# Fitting a nanobody to Brucella glutaredoxin

How does a binder grip a surface that water already suits? This site on Brucella glutaredoxin mixes a helix rich in charged side chains with a strand where a glutamate sits beside hydrophobic residues. A partner must cover the greasy parts while compensating any polar groups it takes away from water.

The target: MTHTSTPHILIYTTPTCPDCHALKRWLSEQGLSYEERDLSEPEIAEEAKARTGVRVAPITIVGSEIFYGTFVRQKPGLLKALGLNDGL

The starting nanobody: EVQLVESGGGLVQPGGSLTLSCAASGSTSSIGNFAWYRQAPGKKRELVAGIYGDGTTYYMDSVKGRFTISRDNAKNSVYLQMNSLRAEDTAVYYCAALVPLPDRYRIYWGQGTLVTVSS

Predicted starting complex, target first:
Amino acid sequence: MTHTSTPHILIYTTPTCPDCHALKRWLSEQGLSYEERDLSEPEIAEEAKARTGVRVAPITIVGSEIFYGTFVRQKPGLLKALGLNDGL
Amino acid sequence: EVQLVESGGGLVQPGGSLTLSCAASGSTSSIGNFAWYRQAPGKKRELVAGIYGDGTTYYMDSVKGRFTISRDNAKNSVYLQMNSLRAEDTAVYYCAALVPLPDRYRIYWGQGTLVTVSS
Repeated sequence: MTHTSTPHILIYTTPTCPDCHALKRWLSEQGLSYEERDLSEPEIAEEAKARTGVRVAPITIVGSEIFYGTFVRQKPGLLKALGLNDGL
Repeated sequence: EVQLVESGGGLVQPGGSLTLSCAASGSTSSIGNFAWYRQAPGKKRELVAGIYGDGTTYYMDSVKGRFTISRDNAKNSVYLQMNSLRAEDTAVYYCAALVPLPDRYRIYWGQGTLVTVSS
């Protein structure tokens, strides 16, 4: 198994979003760093729309892939995009 | 599959102007948004300007009033007019296209075009 440098992860969240808390908890459990932006701020919401076409938290960007919807719905794609297979 | 080709980069003096162009080919009817990003040496790639399918635009604060993004749907092209250029605008500029997929969006990138603002 070849390991590469951790890809840059950008997330858009809101302070009270349960799926956002689940996403952040999971990323931390994987030892992954991420940049976080607060969608409750109007300028950030406009940035998110321009960047992703989506304004509803959580939004996760990994490289060229943009994931949205609940954490449970994002997780399978995130595992693949981050190289976090279940293989040892 | 979408291919993006940027052009229009070069060397320009402070206060000068430059127009970047980006031509899209391939599955261009699937493109939702276009955007311009830039990456200066030693820095992360940052969103500069975006244009959504409904014509809505976005600009980062440092370029507002100086840069204008536009698109020509007939030519599948997007442009960045850069005026009043400053040294801090020096970067490789990348065109990006956002394509919706069933369970995610994918960003396609051009090769980049270098803009150098130097006296």

Every structure and binding outcome here is computed, not measured. Numbering is sequential along each chain, with no antibody scheme. Swaps are always in the binder, and each variant is built on and compared with the best design so far.

In the starting model, the binder's CDR1, CDR2 and framework meet the target helix around Lys49 and Arg51, while CDR3 runs along target Ser64 to Tyr68.

## 1. Tyr58Asp

Q: Does Tyr58Asp make this nanobody a weaker binder?

A: Yes, it is predicted to be weaker. In CDR2, Tyr58 rests against target Glu46, Glu47 and Ala50, and the variant has no reliable pose. Aspartate probably gives up that packing while bringing negative charge to an acidic patch.

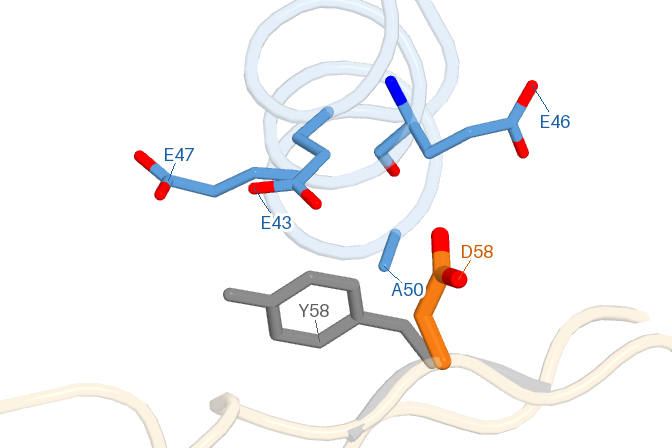
Tyr58Asp overlaid on the earlier pose, with the old side chain gray, the new one orange and target Glu43, Glu46, Glu47 and Ala50 blue. These views use one predicted model apiece and draw its polar contacts as dashes; only those that persist from model to model count as bonds in the text.

## 2. Thr56Ala and Tyr58Ile

Q: Do Thr56Ala and Tyr58Ile compromise binding?

A: Yes, modelled binding suffers, and the pose is uncertain. Thr56 in CDR2 has no steady target contact, so losing the binder's Tyr58 ring is the likelier cause, though the pair cannot be separated.

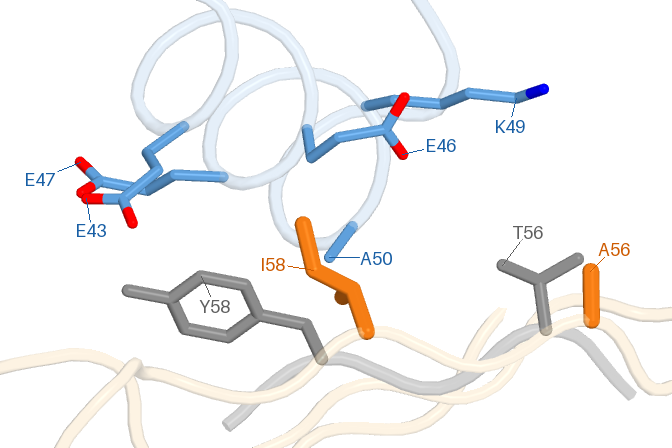
Tyr58Ile and Thr56Ala with target Glu46, Glu47, Lys49 and Ala50.

## 3. Tyr58His and Arg104Glu

Q: Do Tyr58His and Arg104Glu bring about stronger binding?

A: No, predicted binding weakens, with no dependable pose. Arg104 in CDR3 forms a salt bridge with target Glu65 and lies against Phe67. Glutamate there may repel Glu65, while histidine offers the helix a smaller ring.

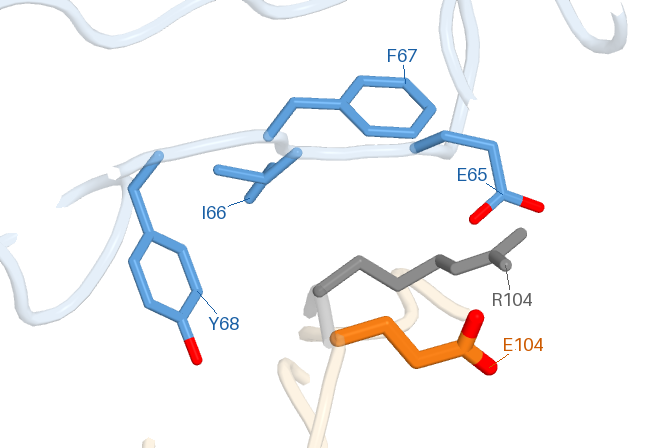
Arg104Glu overlaid on the earlier pose, with target Glu65 and Phe67.

## 4. Arg106Thr

Q: Would you expect Arg106Thr to help the binder engage?

A: No, it should hinder engagement. Arg106 in CDR3 also pairs with target Glu65. The variant cannot be placed confidently, but short, neutral threonine could not keep that salt bridge.

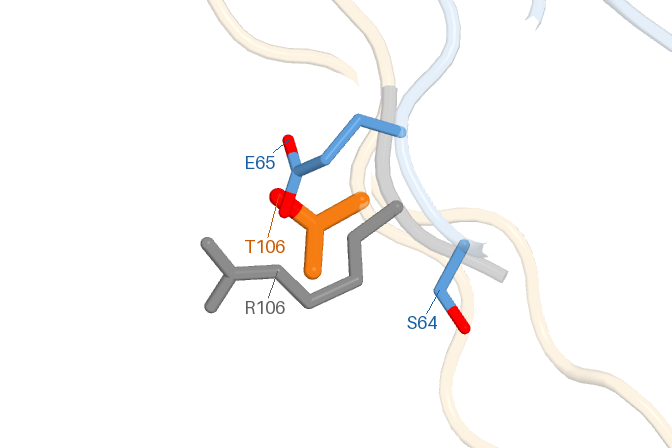
Arg106Thr with target Ser64 and Glu65.

## 5. Arg106Lys

Q: What do you predict Arg106Lys does to engagement?

A: It probably weakens it. Lysine keeps the charge that attracts target Glu65, yet no clear pose emerges. Arginine's reach and flat, hydrogen-bonding tip may matter as well.

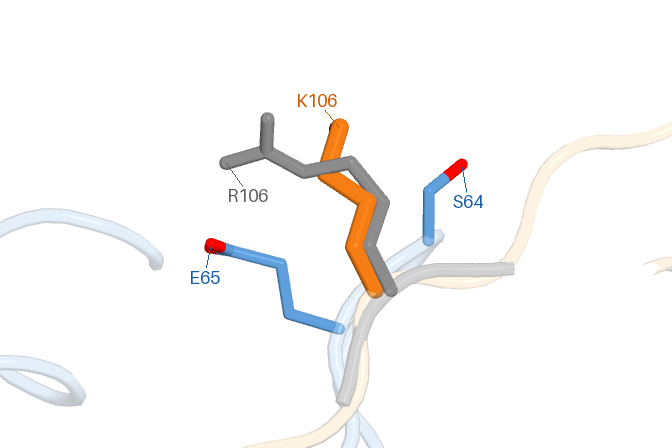
Arg106Lys with target Ser64 and Glu65.

## 6. Leu98Arg and Arg104Ser

Q: Do Leu98Arg and Arg104Ser make a weaker binder?

A: Yes, in the prediction, which leaves the pose unresolved. Leu98 in CDR3 sits against target Thr52, and arginine would put positive charge near target Arg51. Serine, meanwhile, cannot form a salt bridge with target Glu65. Either swap could be responsible.

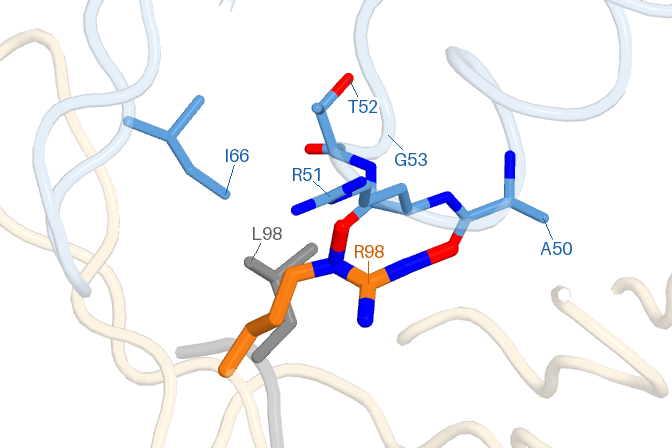
Leu98Arg with target Arg51, Thr52 and Ile66.

## 7. Asn33Trp and Tyr105Trp

Q: Do Asn33Trp and Tyr105Trp compromise binding?

A: Yes, computed binding declines. Asn33 in CDR1 hydrogen-bonds to the backbone of target Lys49, and Tyr105 in CDR3 contacts target Thr52, Val54, Ile66 and Tyr68. Tryptophan may be too bulky at either spot, though there is no trustworthy pose to check.

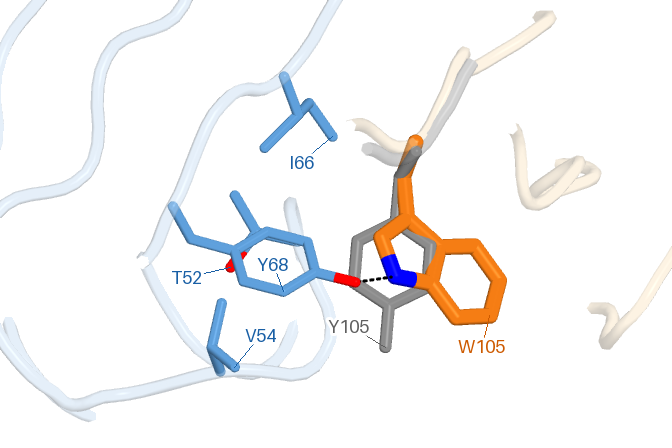
Tyr105Trp with target Thr52, Val54, Ile66 and Tyr68.

## 8. Tyr52Leu

Q: Does Tyr52Leu bring about stronger binding?

A: No, binding is expected to weaken. Tyr52 in CDR2 leans on target Lys49, whereas the variant's placement is unclear. Leucine has neither a ring nor a polar group to offer that lysine, which may explain the loss.

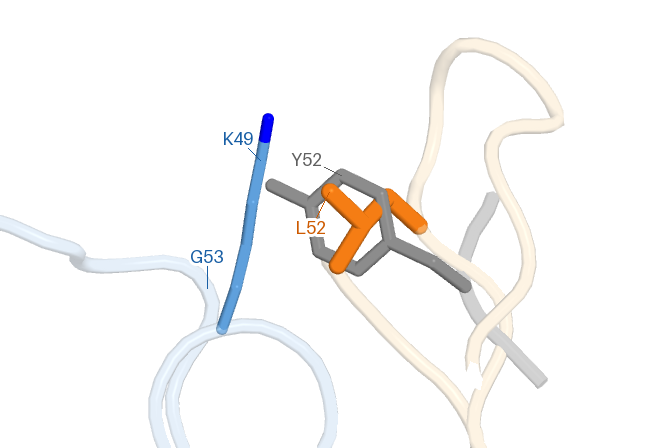
Tyr52Leu with target Lys49 and Gly53.

## 9. Arg104Tyr and Arg106Lys

Q: Would you expect Arg104Tyr and Arg106Lys to help?

A: No, they should hinder engagement. The arginines facing target Glu65 are gone, and no convincing pose remains. Arg106Lys is unfavorable alone, so tyrosine's share is unknown. The starting nanobody is still the best design so far.

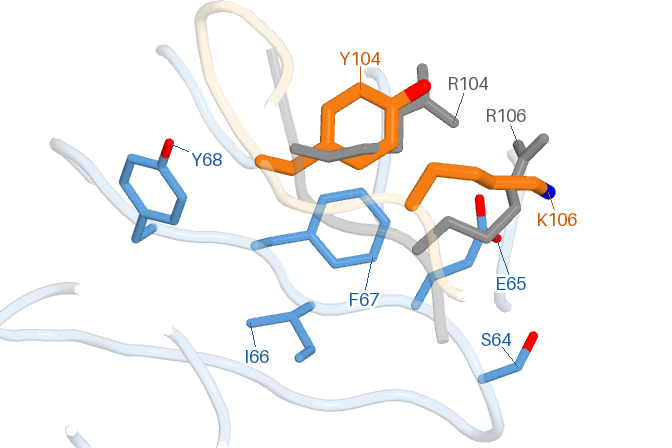
Arg104Tyr and Arg106Lys with target Ser64, Glu65 and Phe67.

## 10. Leu98Ile and Ile107Ala

Q: What follows for engagement from Leu98Ile and Ile107Ala?

A: Probably stronger engagement, and both swaps carry forward. Ile98 only grazes target Arg51, Thr52 and Ile66, where leucine sat against Thr52. Ala107 in CDR3 keeps its backbone hydrogen bonds to target Ser64 but loses isoleucine's packing against Ser64 and Ile66. Framework Trp109 also loses its hydrogen bond to Ser64. These contacts do not explain the gain.

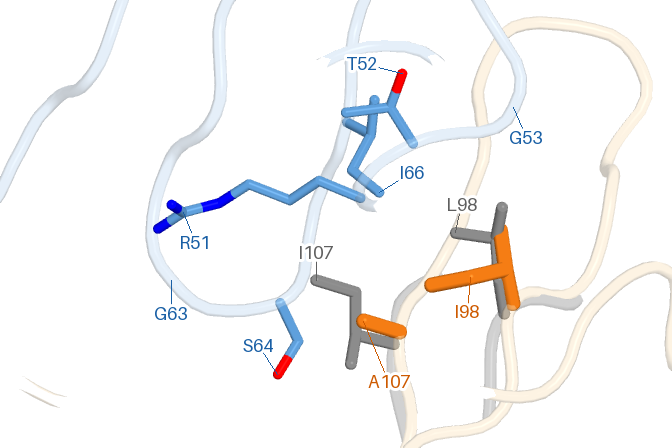
Ile107Ala and Leu98Ile with target Arg51, Thr52, Ser64 and Ile66.

## 11. Tyr52Phe and Ile98Tyr

Q: Do Tyr52Phe and Ile98Tyr make a weaker binder?

A: Yes, a far weaker one by prediction, without a credible pose. Binder Tyr52, now against target Lys49 and Ala50, loses its hydroxyl, while the lightly touching Ile98 becomes a large ring. Lost polarity, crowding or both could be at work.

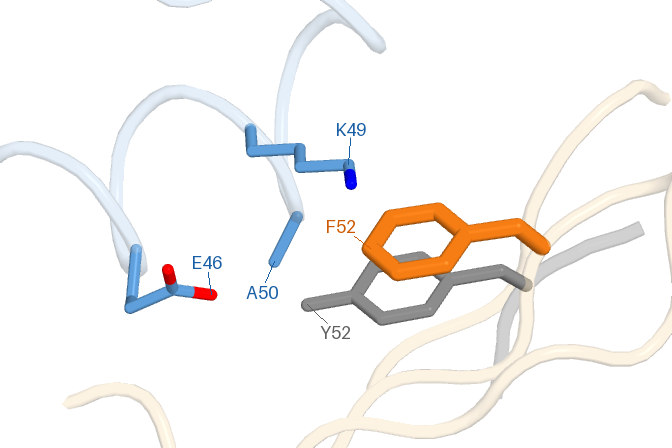
Tyr52Phe with target Glu46, Lys49 and Ala50.

## 12. Tyr105Ile

Q: Does Tyr105Ile compromise binding?

A: No, it is a large predicted improvement, and it is kept. Ile105 retains the backbone hydrogen bond with target Ile66 and the packing against Ile66 and Tyr68, but gives up Thr52 and Val54. Binder Ile98 now settles against target Thr52, while binder Asn33 and Trp109 regain their hydrogen bonds. A compact, beta-branched side chain may suit this strand pairing and let the surrounding interface seat better.

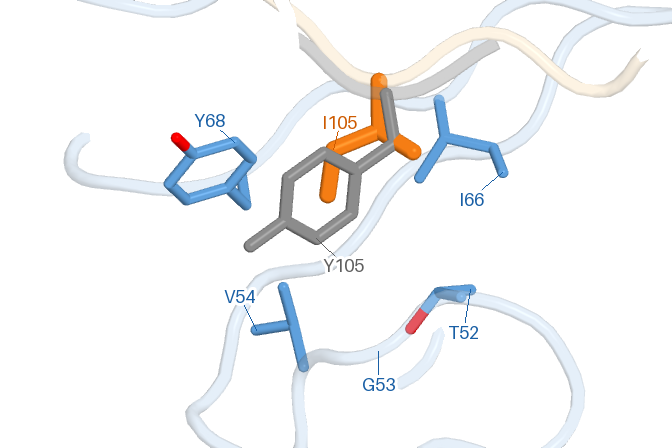
Tyr105Ile with target Thr52, Val54, Ile66 and Tyr68.

## 13. Phe34Met and Ile98Leu

Q: Do Phe34Met and Ile98Leu bring about stronger binding?

A: Yes, modelled binding strengthens, and both are kept. The restored Leu98 contacts target Thr52, where isoleucine also reached Arg51. Framework Leu47 gains contact with target Ala50, and binder Asn33 loses its hydrogen bond. Position 34 in CDR1 has no steady target contact before or after, so any effect there is probably indirect. Neither swap can take sole credit.

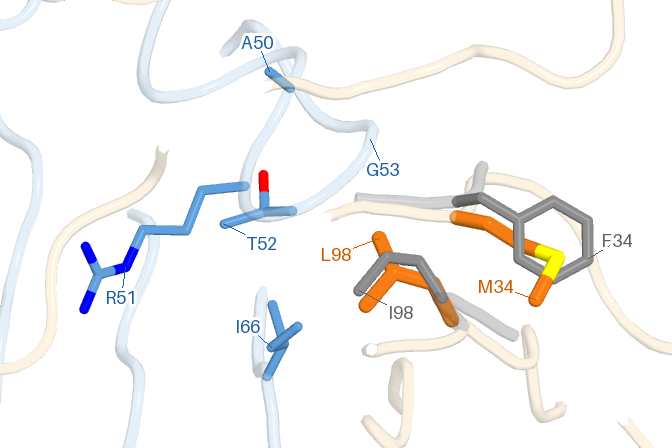
Ile98Leu and Phe34Met with target Ala50, Arg51 and Thr52.

## 14. Asp103Tyr

Q: Would you expect Asp103Tyr to help?

A: No, it should hinder engagement. Asp103 in CDR3 merely brushes target Phe67, whereas tyrosine lies against target Arg73, and binder Asn33 recovers its hydrogen bond. The added contacts leave the decline unexplained.

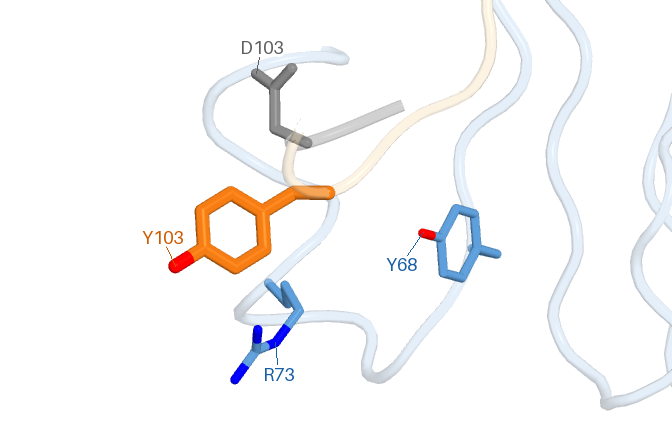
Asp103Tyr with target Tyr68 and Arg73.

## 15. Leu98Tyr and Pro102Tyr

Q: What do you predict for Leu98Tyr with Pro102Tyr?

A: Probably weaker engagement. Tyr98 trades target Thr52 for Arg51 and Ile66, and Tyr102 in CDR3 loses proline's faint touch on target Arg73. Binder Arg104 adds packing against target Glu65, but framework Tyr37 loses its packing against target Arg51, and framework Lys44 its salt bridge with target Glu35. Extra bulk may shift the framework, or losing proline may loosen the loop.

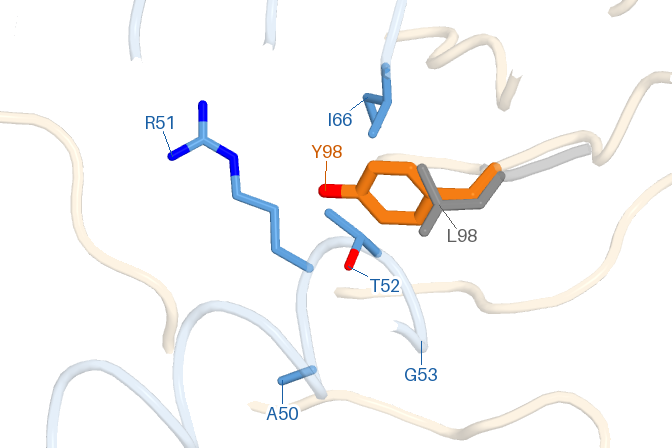
Leu98Tyr with target Arg51, Thr52 and Ile66.

## 16. Arg104Asn

Q: Does Arg104Asn make a weaker binder?

A: Yes, it is computed to be weaker. Asparagine still contacts target Phe67, but a neutral hydrogen bond replaces the salt bridge with target Glu65. This lone swap suggests that the charge pairing matters.

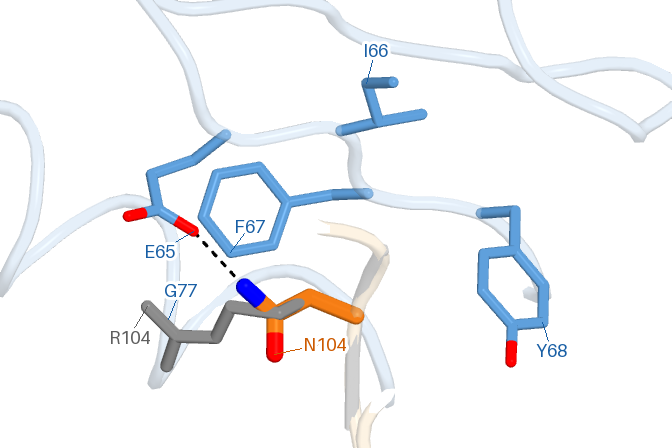
Arg104Asn with target Glu65 and Phe67.

## 17. Ile105Val

Q: Does Ile105Val compromise binding?

A: No, predicted binding roughly matches the best design so far, which keeps Ile105. Valine preserves the backbone bond and packing with target Ile66 but loses Tyr68, while binder Asn33 regains its hydrogen bond. Either beta-branched side chain seems to fit.

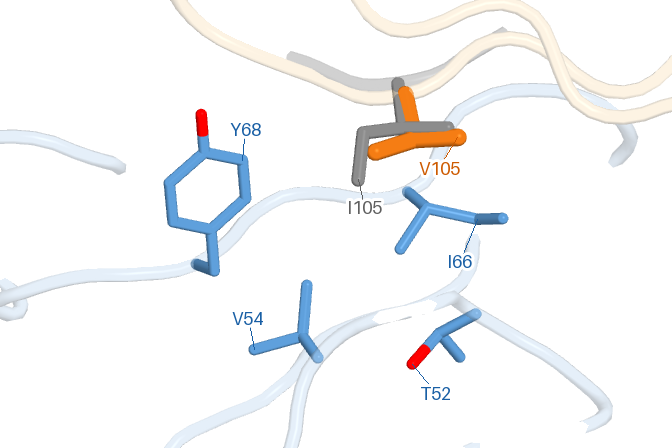
Ile105Val with target Ile66 and Tyr68.

## 18. Tyr52Asp

Q: Does Tyr52Asp bring about stronger binding?

A: Yes, stronger binding is predicted, and the swap is kept. Tyrosine's packing against target Lys49 and Ala50, and its hydrogen bond to the Ala50 backbone, give way to a salt bridge with Lys49. Binder Asn33 regains its bond to that lysine's backbone, while binder Ala107 loses a hydrogen bond to target Ser64 but keeps their backbone pairing. A complementary charge apparently repays the lost ring as leucine could not.

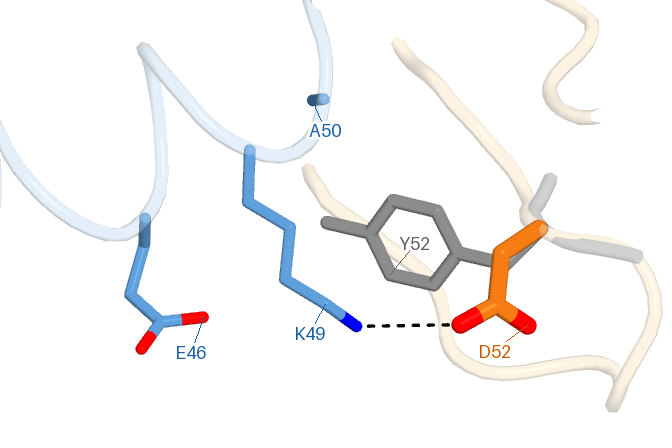
Tyr52Asp with target Glu46, Lys49 and Ala50.

## What this target wants

The best design overall is variant 18, which differs from the start by Phe34Met, Tyr52Asp, Tyr105Ile and Ile107Ala and is predicted to bind far better.

Its sequence: EVQLVESGGGLVQPGGSLTLSCAASGSTSSIGNMAWYRQAPGKKRELVAGIDGDGTTYYMDSVKGRFTISRDNAKNSVYLQMNSLRAEDTAVYYCAALVPLPDRIRAYWGQGTLVTVSS

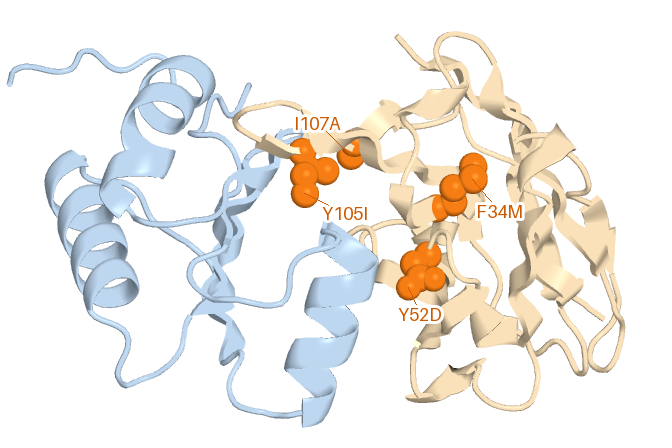
The final complex, with the target pale blue, the binder pale orange and side chains that differ from the start as orange spheres.

Along the strand, the predictions favor a CDR3 that pairs its backbone with target Ser64 and Ile66 and presents Arg104 and Arg106 to target Glu65. Binder position 105 does best with isoleucine or valine, and alanine suffices at 107, near Trp109's hydrogen bond to target Ser64.

On the helix, they favor binder Asp52 and Asn33 at target Lys49, and binder Tyr58 across target Glu46, Glu47 and Ala50. Framework Tyr37 and Leu47 cover target Arg51, and an aliphatic residue such as binder Leu98 meets target Thr52.

In the binder, the predictions argue against replacing either of those arginines, and against aspartate at 58, leucine at 52 or tyrosine at 103. Tyrosine or arginine at 98 and tryptophan at 33 or 105 also look risky, although that evidence comes only from paired swaps.